The target was an HPt domain-containing protein from Flavobacteriaceae.

Target sequence: MKEKPNLTYINALSGGDIEFEKKLINIIKKEFPIEKEIYFKNLKEKKYQEVAENVHKLKHKIIILGLENSYELAVTYENNLKEGSLDLKEDFQIILKSMTNFLNTL

Starting nanobody (VHH), numbered sequentially: QWQLVESGGGLVQAGGSLRLSCTASGFNFDLTTMGWYRQTAGNEREWVALITFDGFTAYADSVKGRFTISRDNAKNTVYLQMNSLKPEDTAVYYCTAVPIRLGPREVNRYWGQGTPVTVSS

This is the structural model for those sequences.
């Protein structure tokens, strides 16, 4: 089954409080594009240790949106980057696009 | 088996401070959102604060500016620093944990046994 972003975890955190849920979603919508922009900038400049730090922050947004398999991929990609490898880069960037599209529907 | 153990409750005069602690085991603490609820006699548990695994914090309006939640992942511990305490803050305080459950699976909230806090006038 193809994994898709969802609000299951955020709904659990909010406990049915709609305003609290909106606050969480708004924070993610504000932070994710900024973190994504920094990731691409550091990647273009080949600053792979900094890219690994960017992936570290982004993977937390991945897991909050219920993407367990994508989180594990991000952990592996982060480690690859620390070793100077770009293995899984394209797979990771597909995840970011999926998250971007999902957040735009909210 | 999981465990949540609260400590730091007690009796304090209005205007005073207390620091609650909750140590968690049996969870992947790095992927667990922690929080505090409180309950007065005859009422439902009321949300107080949470701190997500990545450090985002949120507070109930009744405690904003007076309470601070923090976490120490190395010690598997969450803290609630309670300042400028009021008699209305008198309650049993419960630590909670919401581990990440992925995909369309049910997400569970787990509870400690509670630590009583009494704020006298």
């Amino acid at each position: 089954m193809k994994e898709k972003p969802n609000l299951t975890y955020i709904n659990a955190l909010s406990g049915g409080d709609i305003e609290f849920e909106k606050k969480l979603i708004n924070i993610i919508k504000k932070e994710f594009p900024i973190e994504k922009e920094i990731y691409f900038k550091n990647l273009k400049e080949k600053k792979y240790q900094e890219v690994a730090e960017n992936v570290h922050k982004l993977k937390h947004k991945i897991i909050i949106l219920g993407l367990e398999n994508s989180y594990e991929l991000a952990v592996t990609y982060e480690n690859n980057l620390k070793e100077g490898s770009l293995d899984l880069k394209e797979d990771f960037q597909i995840i970011l696009k999926s998250m971007t599209n999902f957040l735009n529907t909210l | 088996q999981w465990q949540l153990v609260e400590s730091g409750g007690g009796l304090v005069q209005a205007g005073g401070s207390l620091r609650l602690s909750c140590t968690a085991s049996g969870f992947n603490f790095d992927l667990t959102t922690m929080g505090w609820y409180r309950q007065t006699a005859g009422n439902e548990r009321e949300w107080v604060a949470l701190i997500t695994f990545d450090g985002f914090t949120a507070y109930a309006d009744s405690v904003k500016g007076r309470f601070t939640i923090s976490r120490d992942n190395a010690k598997n511990t969450v803290y609630l620093q309670m300042n400028s305490l009021k008699p209305e803050d008198t309650a049993v305080y419960y630590c909670t944990a919401v581990p990440i459950r992925l995909g369309p699976r049910e997400v569970n909230r787990y509870w400690g046994q509670g630590t009583p806090v009494t704020v006298s006038s």

All structures here were modeled, and every effect on binding is a prediction rather than a measurement.

## Trial 1: T32M and T52R

Combining T32M in CDR1 with T52R in CDR2 weakened predicted binding. Two small threonines gave way to long side chains, one nonpolar and one positively charged. Neither design could be placed reliably on the target, so contacts could not explain the result. The starting nanobody remained the reference, meaning the best design so far and the basis for the next trial.

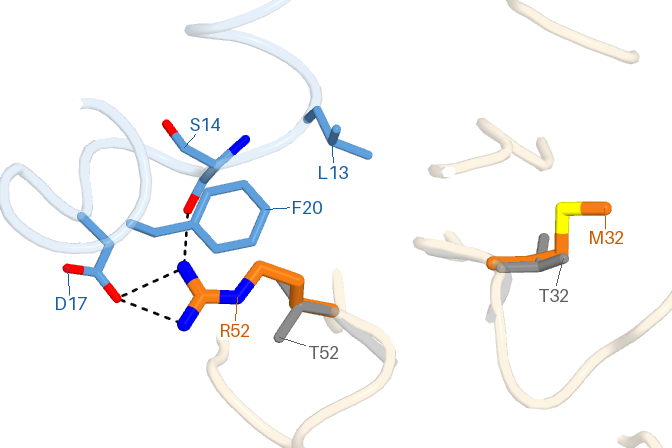
T32M and T52R near target L13, S14, D17 and F20, with the old binder laid onto the new pose (old side chains gray, new ones orange, target residues blue). Throughout, dashed lines are the polar contacts of just the one model drawn; the description keeps to bonds found in a majority of the models.

## Trial 2: G103L

G103L in CDR3 left predicted binding about the same. Leucine adds hydrophobic bulk and allows less backbone freedom than glycine, but the binding mode stayed uncertain with either residue. Glycine was retained.

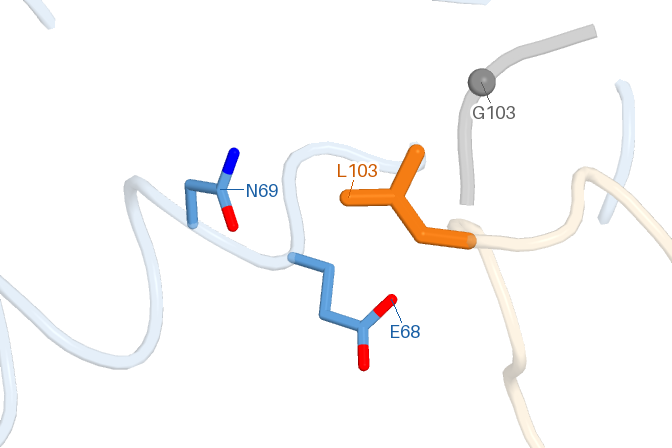
G103L near target E68 and N69, with the old binder superimposed on the new pose.

## Trial 3: A58I

The CDR2 substitution A58I was predicted to boost binding. The nanobody now adopted a well-defined pose, with its I58 resting against target F20, K23, L24 and I27. These residues form a largely hydrophobic helix face, to which lysine can contribute its aliphatic stem. Isoleucine probably covered a surface that alanine was too short to reach. This variant became the reference.

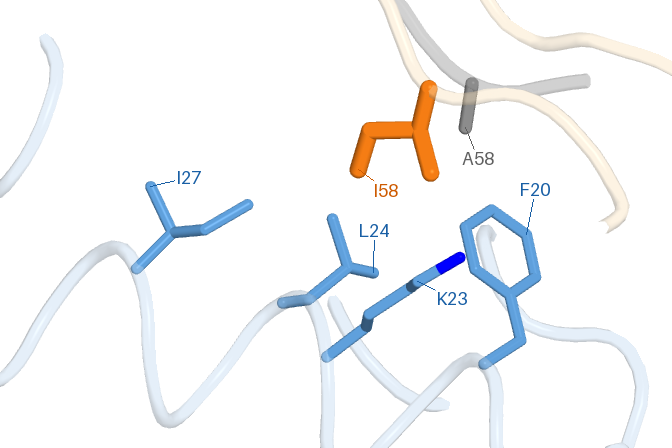
A58I beside target F20, K23, L24 and I27.

## Trial 4: T33R and L102F

With T33R in CDR1 and L102F in CDR3, predicted binding was much weaker. In the reference, binder T33 hydrogen-bonded to target Y9 and touched L13, while binder L102 lay against target E68. The variant had no reliable pose and was dropped. Arginine may have crowded the space around target Y9, although the larger residue at 102 could also have been responsible.

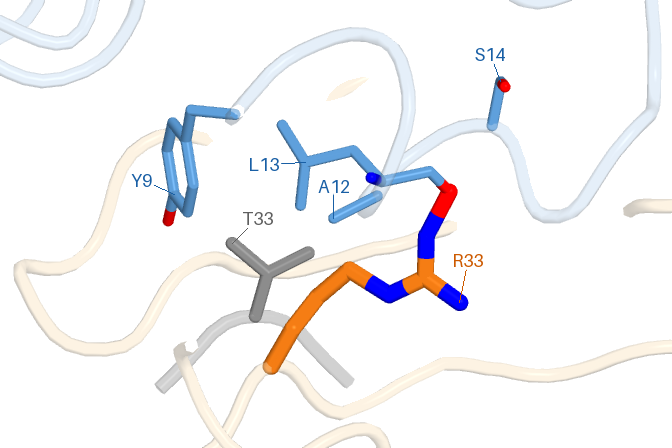
T33R with target Y9, A12, L13 and S14.

## Trial 5: T33V and L50T

Pairing T33V with L50T in CDR2 was computed to be roughly neutral. Valine contacted target Y9 and L13 but lacked the hydroxyl for the hydrogen bond, and threonine at 50 kept target F20 while losing L13. Elsewhere, binder W47 gained packing and D61 a backbone hydrogen bond with target E19, and binder F56 reached target E31. These gains may have offset the losses. Neither substitution was kept.

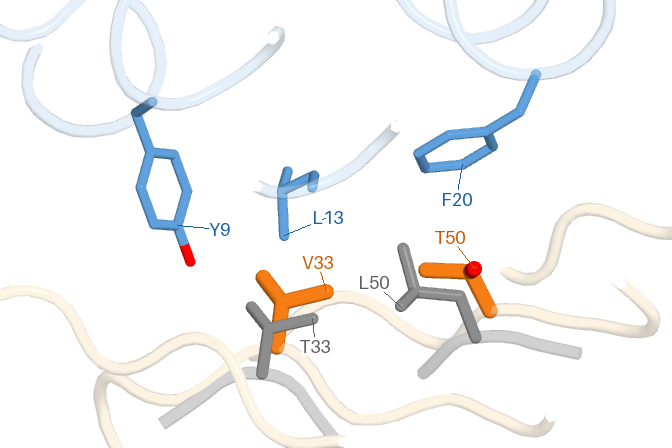
T33V and L50T with target Y9, L13 and F20.

## Trial 6: I58Y

I58Y ranked worse than the reference. Isoleucine had fitted against target F20, K23, L24 and I27, whereas tyrosine left the pose uncertain, as alanine had. The patch seemed to suit a medium-sized aliphatic side chain better than a methyl group or a bulky ring with a polar tip. Isoleucine stayed.

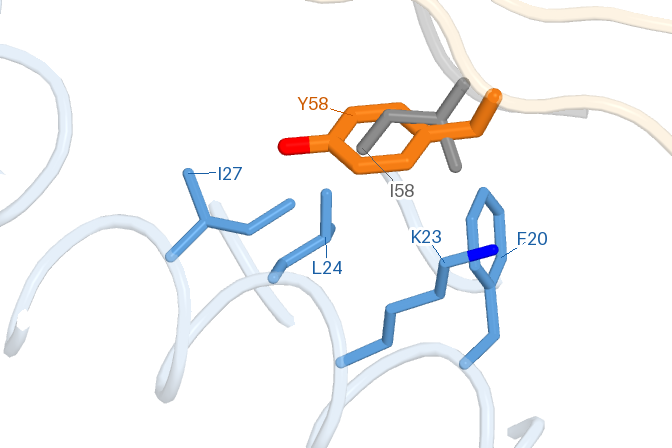
I58Y beside target F20, K23, L24 and I27.

## Trial 7: D54H

Predicted binding hardly changed with D54H in CDR2. Aspartate both touched and hydrogen-bonded to target H60, and histidine preserved only the packing. That hydrogen bond apparently mattered little in this background, and the reference was unchanged.

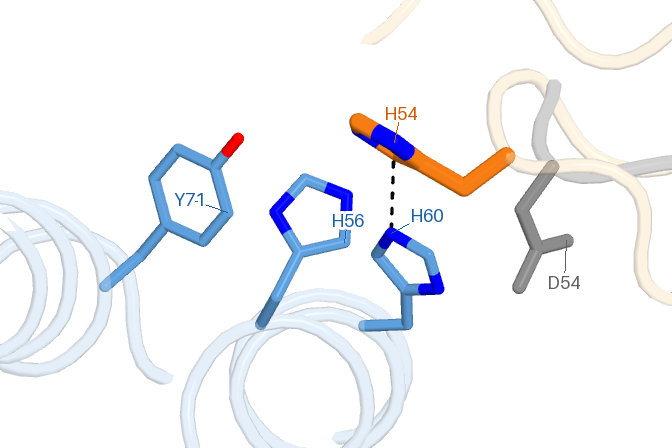
D54H near target H56, H60 and Y71.

## Trial 8: F53L

F53L in CDR2 made predicted binding much stronger. Phenylalanine had contacted target H60 and I63, while leucine contacted H60 and I64. Around it, binder T33 gained a backbone hydrogen bond to target Y9, binder F56 met target E31, and binder D54 traded its hydrogen bond to target H60 for a salt bridge with K61. Binder L50 lost touch with target L13.

The smaller hydrophobic residue plausibly let the neighboring loops settle more favorably against the helices. F53L was carried forward.

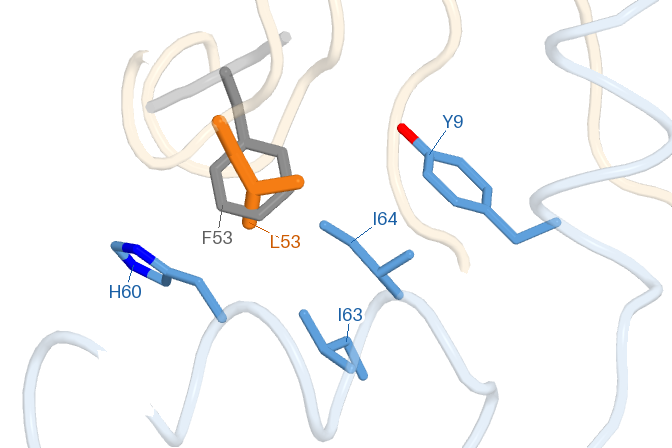
F53L among target Y9, H60, I63 and I64.

## Trial 9: I100W

I100W in CDR3 ranked about level with the reference. Tryptophan kept isoleucine's contacts with target Y9 and I63 and extended to G66 and E68. Binder L50 and L53 picked up target L13 and Y9, respectively, but binder L102 lost target E68. The wider footprint brought no clear predicted benefit, so isoleucine remained.

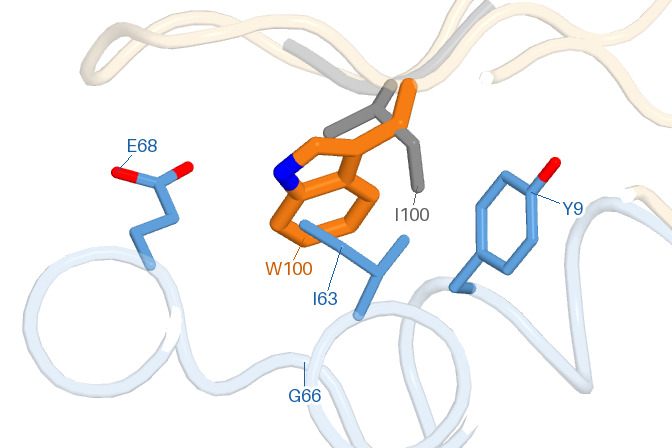
I100W with target Y9, I63, G66 and E68.

## Trial 10: L53Y and I100L

Together, L53Y and I100L were computed to be highly unfavorable. Binder L53 had packed against target H60 and I64, and binder I100 against target Y9 and I63, but the variant gave no dependable pose and was discarded. A penalty for restoring an aromatic ring at 53 would fit trial 8, though the altered branching at 100 was not tested alone.

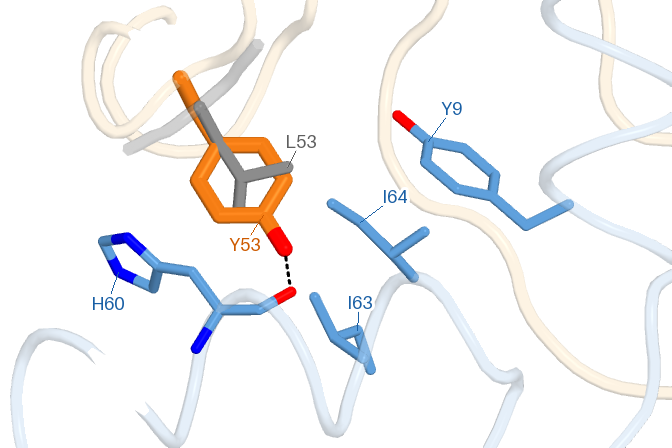
L53Y among target Y9, H60, I63 and I64.

## Trial 11: L31N

L31N in CDR1 was predicted to diminish binding. Leucine had rested on target Y71, which asparagine only grazed, and the backbone hydrogen bond from binder T33 to target Y9 disappeared. A polar amide was probably a poorer partner for the aromatic ring, and leucine was kept.

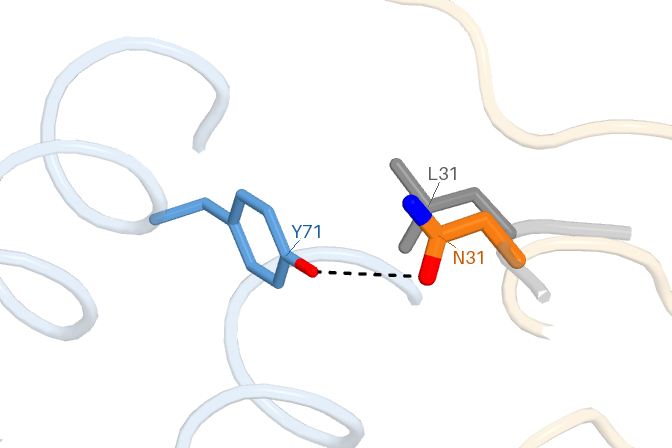
L31N next to target Y71.

## Trial 12: D54N and P99E

The variant carrying D54N and the CDR3 substitution P99E ranked far worse. Asparagine still touched target H60 but, being neutral, could not form the salt bridge with K61. Proline had only brushed target Y9, and glutamate found no consistent partner. Binder G103 also lost its backbone hydrogen bond to target E68. New contacts from binder W47, L102 and R105 to target D17, Y71 and E68, respectively, evidently did not compensate.

The missing charge pair, the loss of proline's constraint on CDR3, or both could explain the result. Neither substitution was adopted.

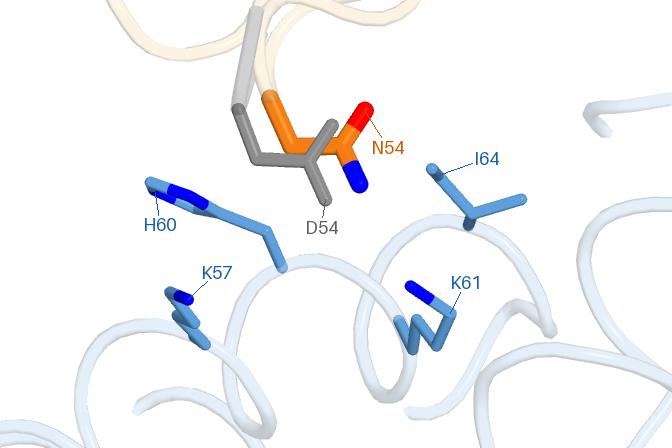
D54N near target K57, H60, K61 and I64.

## Trial 13: V98I

Predicted binding was weaker with V98I in CDR3. Both residues made a backbone hydrogen bond to target Y9 and packed against Y9 and L13, so the contacts did not explain the difference. There may have been little room for an extra carbon. Valine stayed in the reference.

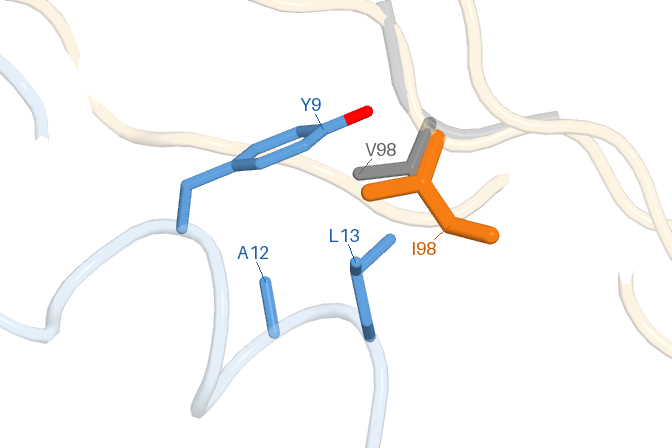
V98I beside target Y9, A12 and L13.

## Trial 14: F56I

A large boost in binding was predicted for F56I in CDR2. Isoleucine preserved the contacts with target I27 and E31 and added L24. Binder L53 also reached target Y9, and binder Y59 formed a backbone hydrogen bond to target K23. As at position 58, a branched aliphatic residue seemed to fit this helix better than a ring. The variant became the reference.

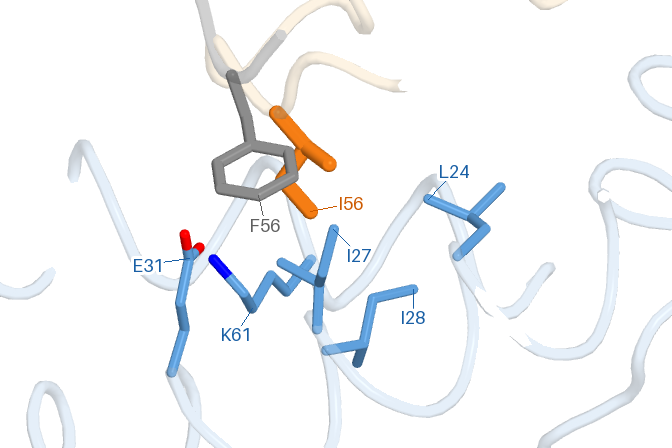
F56I with target L24, I27, I28, E31 and K61.

## Trial 15: T33S and L50I

T33S combined with L50I was computed to be favorable. Serine retained both hydrogen bonds to target Y9 and the contact with L13, while isoleucine at 50 spanned target L13 and F20, where leucine had reached only F20. Binder W47 and L53 added packing against target D17 and I63, respectively.

Unlike the pair in trial 5, this one preserved a hydroxyl at 33 and a hydrophobic residue at 50, which may have allowed closer packing without sacrificing a hydrogen bond. Their individual effects could not be separated, and both were carried forward.

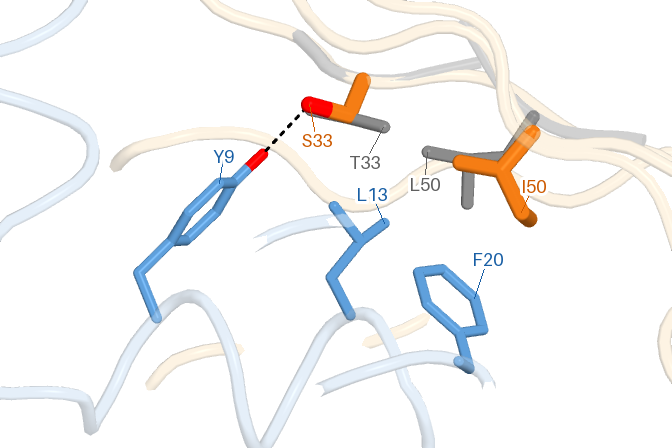
T33S and L50I with target Y9, L13 and F20.

## Trial 16: L102I

L102I made little difference to predicted binding. Isoleucine only skimmed target E68, against which leucine had packed. Binder I58 lost target I27, but binder D61 was no longer close to the like-charged target E19, so small effects may have canceled. Leucine was retained.

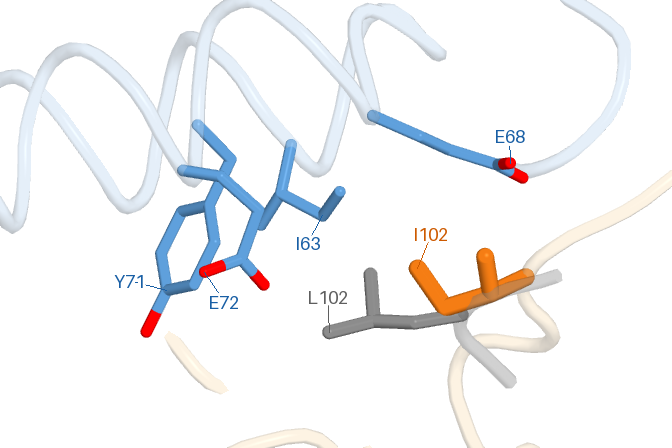
L102I near target I63, E68, Y71 and E72.

## The best-ranked design

The design from trial 15 ranked best overall and far better than the start. It carried T33S, L50I, F53L, F56I and A58I, and its interface was predicted with confidence.

Final sequence: QWQLVESGGGLVQAGGSLRLSCTASGFNFDLTSMGWYRQTAGNEREWVAIITLDGITIYADSVKGRFTISRDNAKNTVYLQMNSLKPEDTAVYYCTAVPIRLGPREVNRYWGQGTPVTVSS

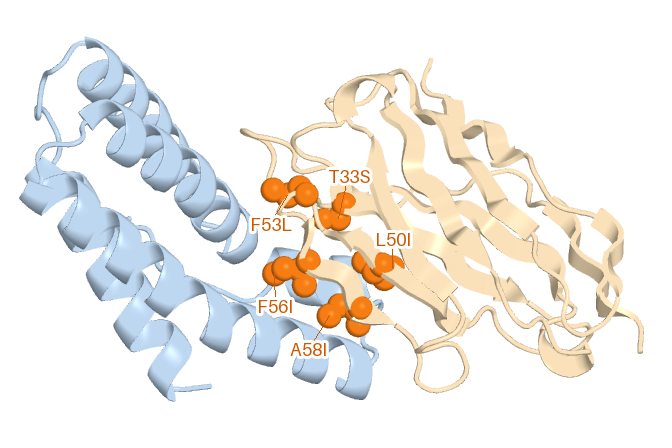
The final complex, with the target pale blue, the binder pale orange and side chains that differ from the start as orange spheres.

## What this target wants from a binder

The predictions favored medium-sized aliphatic side chains across CDR2. Binder I56 and I58 covered the target helix around L24 and I27, binder L53 sat among target Y9, H60, I63 and I64, and binder I50 bridged target L13 and F20. Aromatic residues ranked worse at 53, 56 and 58.

Around target Y9, the preferred design had a small hydroxyl-bearing residue at binder position 33 and valine at 98, both making backbone hydrogen bonds. It also kept hydrophobic L31 against target Y71 and acidic D54 paired with target K61, although the value of that salt bridge was never isolated. Binder framework residues W47 and D61 added a hydrogen bond to target D17 and a salt bridge with target K23, respectively. CDR3 tolerated I100W and L102I without benefit.

The predictions argued against a polar amide at 31 and extra bulk at 98. On the less direct evidence of paired substitutions, they also discouraged arginine at 33 and giving up D54 and P99 together. Overall, they favored compact side chains that appeared to fit the helices closely over larger ones that simply offered more surface.